Researcher: The target is a putative nuclease from a predicted bacterial toxin-antitoxin system, possibly just one domain of it. The site is a helical stretch with neighbouring strands and loops.

Target sequence: MKFLLDAHLPPSLKKVFLDRGFDTIHTLDLPLQNDTDDSTINRIVTEQERILITKDDDFYDTFIIKQIPVKLVLVKTGNISKNDLKELFEVNLDRIITLLDDNDLLILTKKTLFGYNQ

Starting nanobody: QVQLVESGGRLVQTGGSLRLSCAASGDTISNMLMGWFRQAPGKEREFVAAINPSGSSTYYADSVAGRFTISRDNAKNTVALQMNSLKPEDTAIYYCAAIRKGYDGPPLTYWGQGTQVTVSS

Folding the sequences together gives this model.
Amino acid sequence: MKFLLDAHLPPSLKKVFLDRGFDTIHTLDLPLQNDTDDSTINRIVTEQERILITKDDDFYDTFIIKQIPVKLVLVKTGNISKNDLKELFEVNLDRIITLLDDNDLLILTKKTLFGYNQ
Amino acid sequence: QVQLVESGGRLVQTGGSLRLSCAASGDTISNMLMGWFRQAPGKEREFVAAINPSGSSTYYADSVAGRFTISRDNAKNTVALQMNSLKPEDTAIYYCAAIRKGYDGPPLTYWGQGTQVTVSS
């Protein structure tokens, strides 16, 4: 499994995935960094077969209407500290990986993690 | 429940223009992602255009980008598709869709009955 973390997520979150052996990049790792638009992100995740992790509802819209990205983790935590978000992913990573085998959409809140298909 | 009724489909010559309308009833669409999809004979239904609830973001299939324009009027509870520079490959039944995004469950889509667009050469 390969991942892309969107610009609204802290770059330090990559370490949670990399420490578990998952190829993971952040929007800041891309040539245009914070200027990378949504269509470019969707192209990259499609070409590189990456699962997109984002807080941005616009990717939920394109997931629904175009099925791009193919797999999406939508983060609906609201305001959360960088450390609390890292801990949330550390605690839930095994569940996230397991659910992504059978589901195309995950929705992660502070208290819940659910998987869905189209 | 939302009911959707498309109108405006007809026969038009290549290079022509056509405006489709979708009227919603039974509930407001102001909080929904609205879209147009099409299905040609023997093919699967495909995405054409979509517009978010506020109208601030629009999405288009590559095959129609620059030729088609989606719009919405939340006060009238309607969505429109302006189709310019029509080609024979645009021939299809065009369906209006209303999508309620959920965070406690999967998205729920309501479909219209469709309107036929035929583009002659």

Numbering runs sequentially along each chain, with no antibody scheme. How does the nanobody sit?

Modeller: Every structure and binding verdict here comes from computation, not experiment. The binder's CDR1, CDR2 and framework meet the target helix around Asp61, Ile65 and Lys66. CDR3 covers the target's Asp57, Tyr60 and Ile64 and reaches its strand residue Tyr116. This design is the first baseline.

Researcher: What does Y59R/Y103K, in CDR2 and CDR3, do?

Modeller: Computed binding goes down sharply, and no reliable pose emerges. In the baseline, the binder's Tyr59 hydrogen-bonds to target Asp61 and rests against Thr62 and Ile65. Its Tyr103 bonds to target Asp57 and lies against Tyr60, Leu74 and Lys76. Flexible, charged chains may be poor substitutes for those rings, though the two effects cannot be separated.

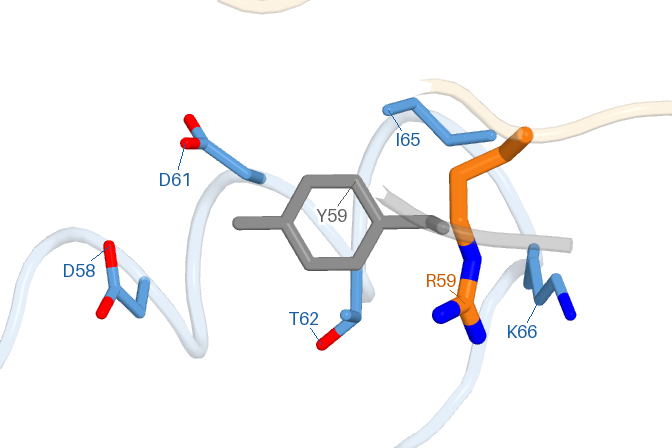
Y59R is shown near target Asp61, Thr62 and Ile65, with the old side chain gray, the new one orange and target residues blue. Throughout, dashed lines are the polar contacts of just the one model drawn; only those that persist from model to model count as bonds in the text.

Researcher: And Y59N with I99L in CDR3?

Modeller: Predicted binding is much weaker, again without a dependable pose. Asparagine offers less nonpolar surface than tyrosine, and leucine reshapes the side chain that meets target Ile64. Either could be responsible.

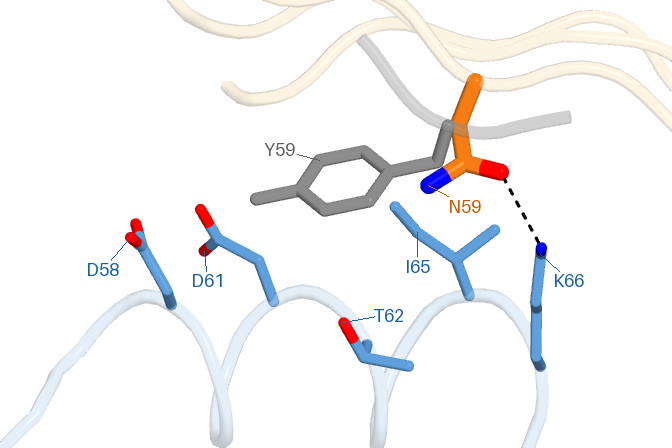
Y59N is shown with target Asp61, Thr62 and Ile65.

Researcher: How does K101R/P106R, both in CDR3, compare?

Modeller: Computed binding goes down. The binder's Lys101 forms salt bridges with target Asp57 and Asp61, whereas arginine keeps only the Asp61 bridge and leaves Ile64. Binder Gly102 and Tyr103 also lose their hydrogen bonds, although Gly105 gains one to target Tyr60. Arg106 lies against target Tyr116 as proline does, so the larger change is around position 101.

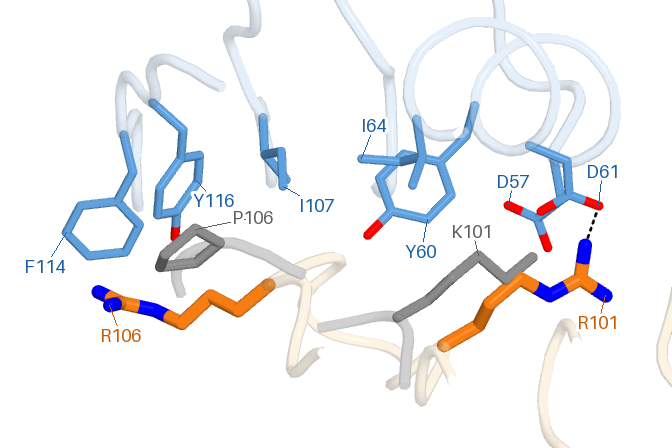
K101R/P106R is shown with target Asp57, Asp61, Ile64 and Tyr116.

Researcher: What about S57N/Y59I in CDR2?

Modeller: Predicted binding is stronger, and this becomes the baseline. The binder's Asn57 settles against target Asp58, which serine only grazes. Ile59 gives up tyrosine's hydrogen bond but contacts target Asp61, Ile65 and Lys66. That bond therefore seems dispensable, though neither replacement can take sole credit.

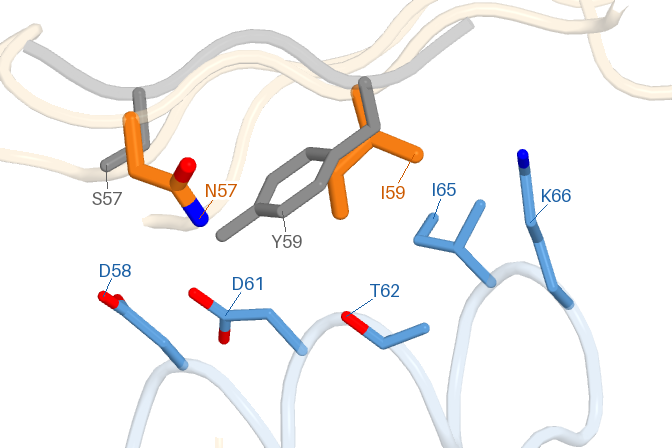
S57N/Y59I is shown with target Asp58, Asp61, Ile65 and Lys66.

Researcher: Take P53A in CDR2 with G105T in CDR3.

Modeller: Computed binding goes up, and both are carried forward. The contacts don't explain it: neither residue at binder position 53 engages the target consistently, and Thr105 makes the same backbone hydrogen bond to target Tyr116 as glycine.

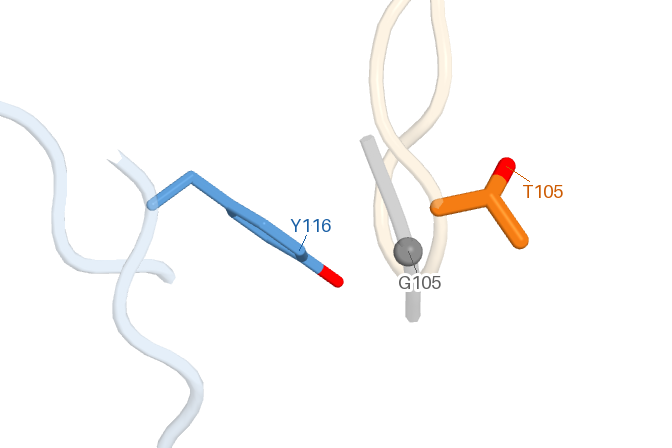
G105T is shown beside target Tyr116.

Researcher: Where does N57T/Y103F lead?

Modeller: To weaker predicted binding. The binder's Thr57 adds a hydrogen bond to target Asp58, but Phe103 lacks the hydroxyl that bonds to target Asp57. Of tyrosine's neighbours, which now include target Ile107, it keeps only Lys76. Binder Lys101 also loses its Asp57 bridge, so the hydroxyl may help position the loop.

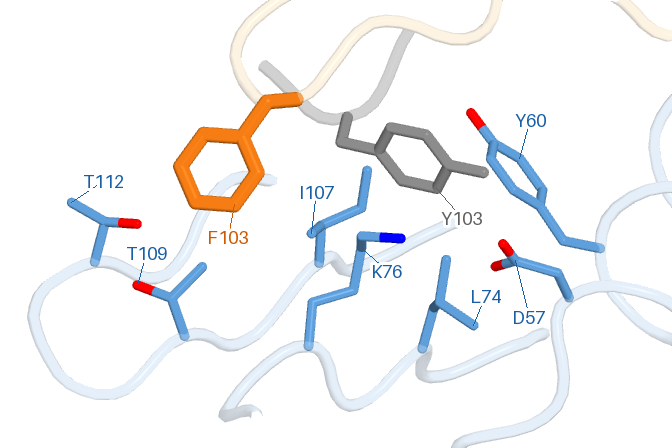
Y103F is shown with target Asp57, Tyr60, Lys76 and Ile107.

Researcher: What does I99L do alone?

Modeller: Computed binding goes down steeply. The binder's Ile99 sits against target Ile64, which leucine hardly reaches. The two are equally large and similarly hydrophobic, so the position of the branch probably matters. This replacement could also account for the Y59N/I99L result.

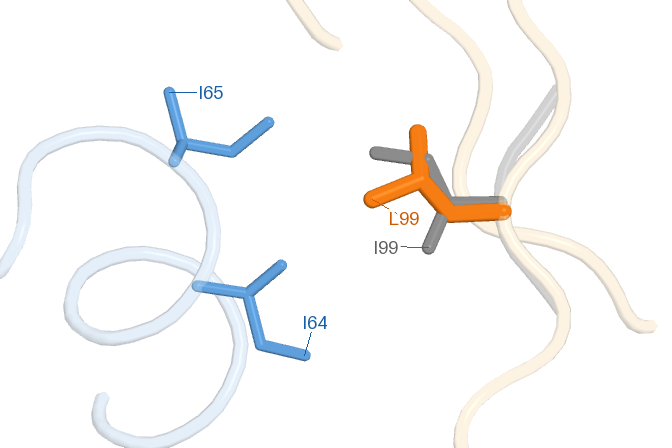
I99L is shown with target Ile64 and Ile65.

Researcher: And A50V/N52S in CDR2?

Modeller: Predicted binding is weaker. The binder's Val50 still meets target Ile65, but Ser52 loses the hydrogen bond that Asn52 makes to target Asp58 in this baseline. Framework residues Phe47 and Tyr60 also part from target Lys66. Valine may crowd the helix, or serine may be too short.

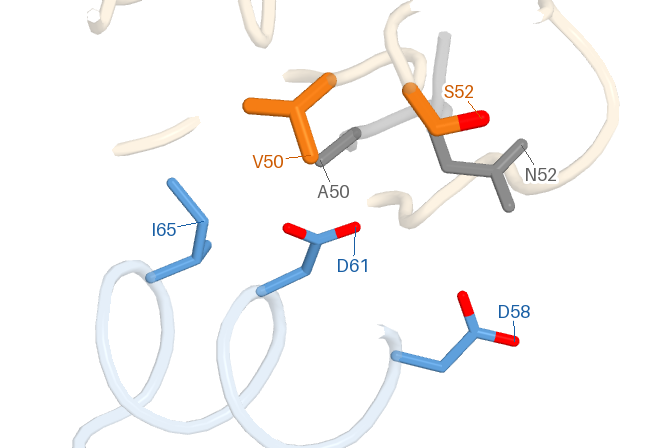
A50V/N52S is shown with target Asp58, Asp61 and Ile65.

Researcher: How does K101Y/P107W fare in CDR3?

Modeller: Far weaker predicted binding results. The binder's Tyr101 stays against target Tyr60 and Ile64, but being neutral it forms neither salt bridge. Trp107 reaches further than proline, to target Phe63, Leu105 and Gln118, while binder Tyr60 loses its backbone bond to target Lys66. The added surface apparently does not offset the losses.

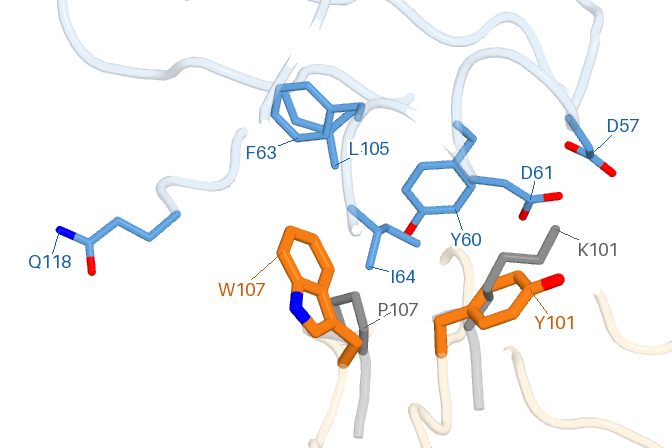
K101Y/P107W is shown with target Asp57, Asp61, Phe63 and Ile64.

Researcher: Suppose K101Y is paired with Y103F.

Modeller: Computed binding goes down heavily. The binder's Tyr101 hydrogen-bonds to target Asp61, but both salt bridges are gone, and Phe103 retains only target Ile107. Neither residue now engages target Asp57, a plausible cause.

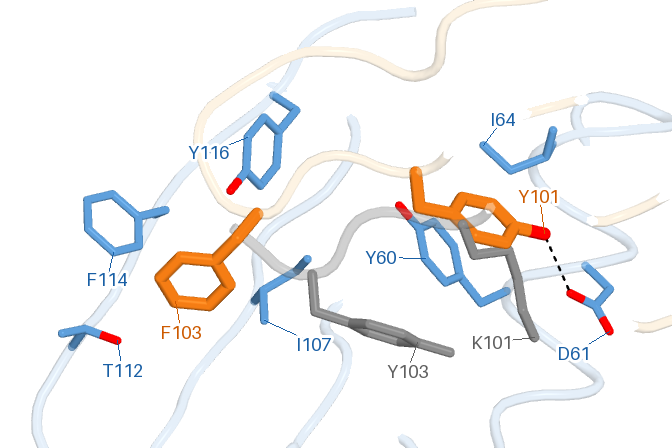
K101Y/Y103F is shown with target Tyr60, Asp61 and Ile107.

Researcher: What about P106R alone?

Modeller: Predicted binding is stronger, making this the baseline. The binder's Arg106 keeps proline's contact with target Tyr116 and adds a hydrogen bond to the backbone of target Asn117. That points to K101R as the earlier liability, although the baseline has changed since.

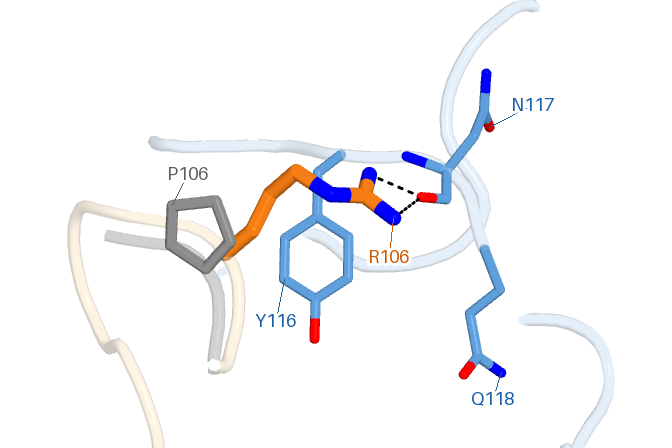
P106R is shown with target Tyr116, Asn117 and Gln118.

Researcher: And the step Y103L/R106Q?

Modeller: Computed binding goes down. The binder's Gln106 preserves arginine's contacts. Leu103 keeps target Lys76 and gains a backbone bond to Tyr116, but leaves Asp57, Tyr60, Leu74 and Ile107. Binder Asp104 picks up contacts while Gly102 loses its bond to target Tyr60, suggesting that the loop shifts without the ring.

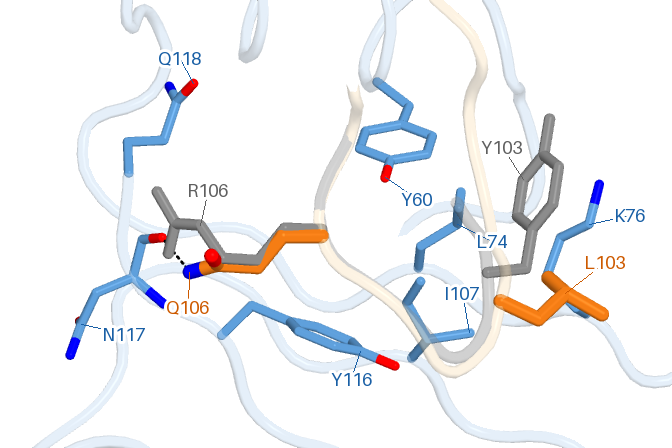
Y103L/R106Q is shown with target Tyr60, Lys76, Tyr116 and Asn117.

Researcher: What happens with L33K in CDR1?

Modeller: Predicted binding is far weaker, and no trustworthy pose is found. The binder's Leu33 lies against target Asp61 and Ile65. Lysine might seem a match for the aspartate, but it probably puts a charge where the isoleucine needs nonpolar cover.

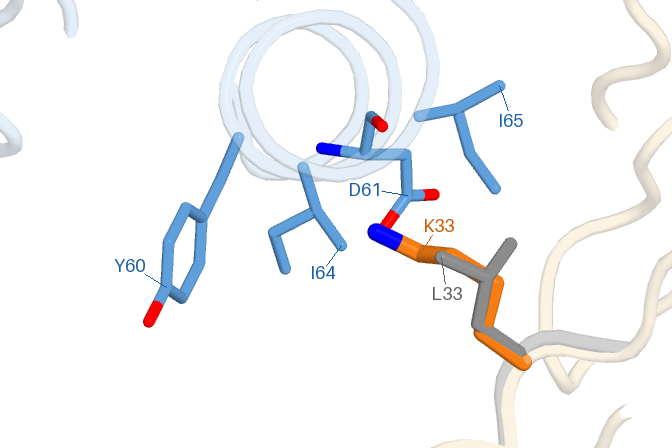
L33K, laid onto the earlier design's pose, is shown with target Asp61, Ile64 and Ile65.

Researcher: How about T105D/R106K?

Modeller: Computed binding goes down a long way. The binder's Thr105 only skims the target in this baseline, as does aspartate. Lys106 keeps arginine's charge but loses its contact with target Tyr116 and its bond to Asn117. Since glutamine makes both, hydrogen-bond geometry may matter more than charge, though Asp105 could also disturb the loop.

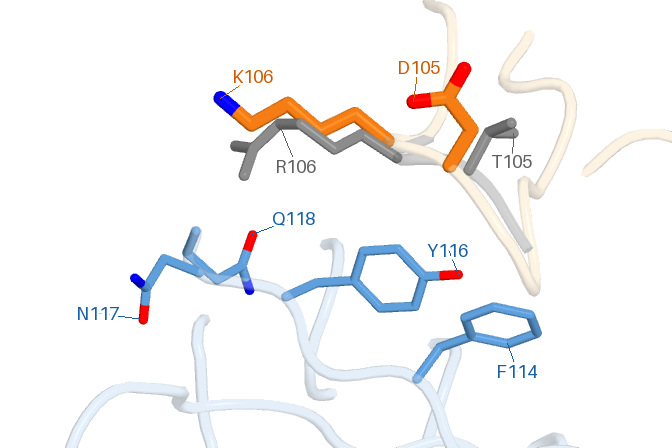
T105D/R106K is shown with target Phe114, Tyr116 and Asn117.

Researcher: And N52Y/T105I?

Modeller: Predicted binding is much weaker. The binder's Tyr52 trades the bond to target Asp58 for one to Thr62, and Ile105 makes a backbone bond to target Tyr116. Despite some new contacts, binder Phe47, Asn57 and Ile59 each lose one along the helix. The bulky ring may displace its neighbours, but this step does not isolate it.

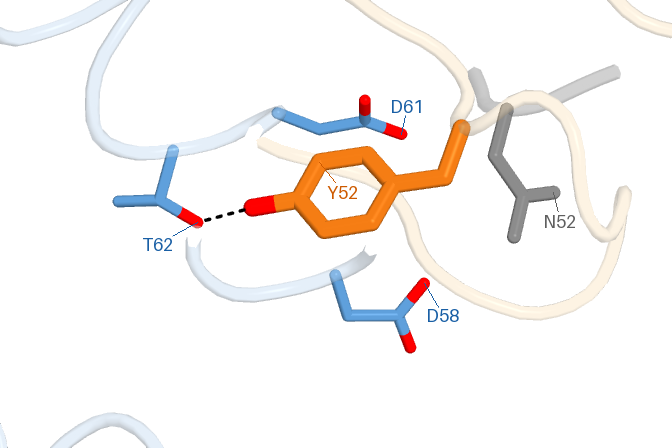
N52Y is shown with target Asp58, Asp61 and Thr62.

Researcher: What does D104E do in CDR3?

Modeller: Computed binding is essentially unchanged, so the baseline stays. Both acids merely brush target Phe114, and the longer one also grazes Thr112.

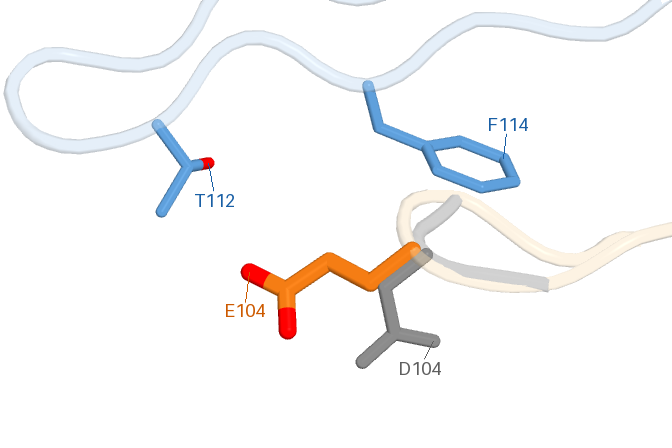
D104E is shown with target Thr112 and Phe114.

Researcher: Which design is best overall?

Modeller: The one carrying P53A/S57N/Y59I/G105T/P106R. Its predicted binding is far stronger than the starting design's, and its interface is modelled with confidence.

Final sequence: QVQLVESGGRLVQTGGSLRLSCAASGDTISNMLMGWFRQAPGKEREFVAAINASGSNTIYADSVAGRFTISRDNAKNTVALQMNSLKPEDTAIYYCAAIRKGYDTRPLTYWGQGTQVTVSS

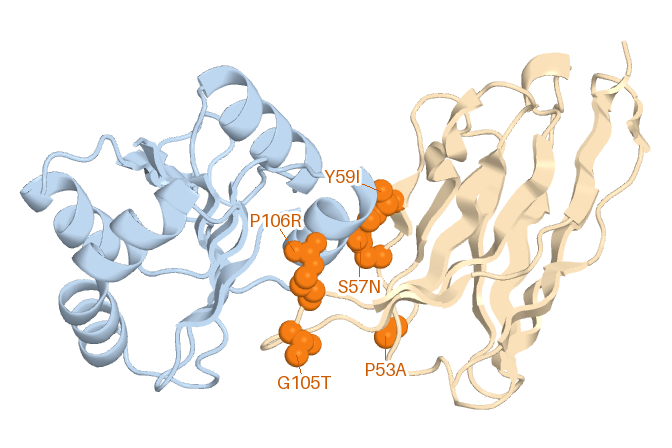
The final complex is shown with the target pale blue, the binder pale orange and side chains that differ from the start as orange spheres.

Researcher: So what does this target want from a binder?

Modeller: The predictions favor close-fitting nonpolar cover for the target's Ile64 and Ile65, supplied by the binder's Leu33, Phe47, Ala50, Ile99 and Pro107, with Ile59 alongside on the helix. The target's acids suit precise polar partners: binder Lys101 bridging Asp57 and Asp61, Tyr103 offering a hydroxyl to Asp57 as well as a ring for packing, and asparagines at 52 and 57 beside Asp58. At the edge, binder Arg106 is favored against target Tyr116 and the Asn117 backbone.

They argue against lysine at binder position 33 and leucine at 99. Less certainly, because those replacements come in pairs, they also disfavor changing Asn52, Lys101 or Tyr103, or adding bulk at 50 or 107.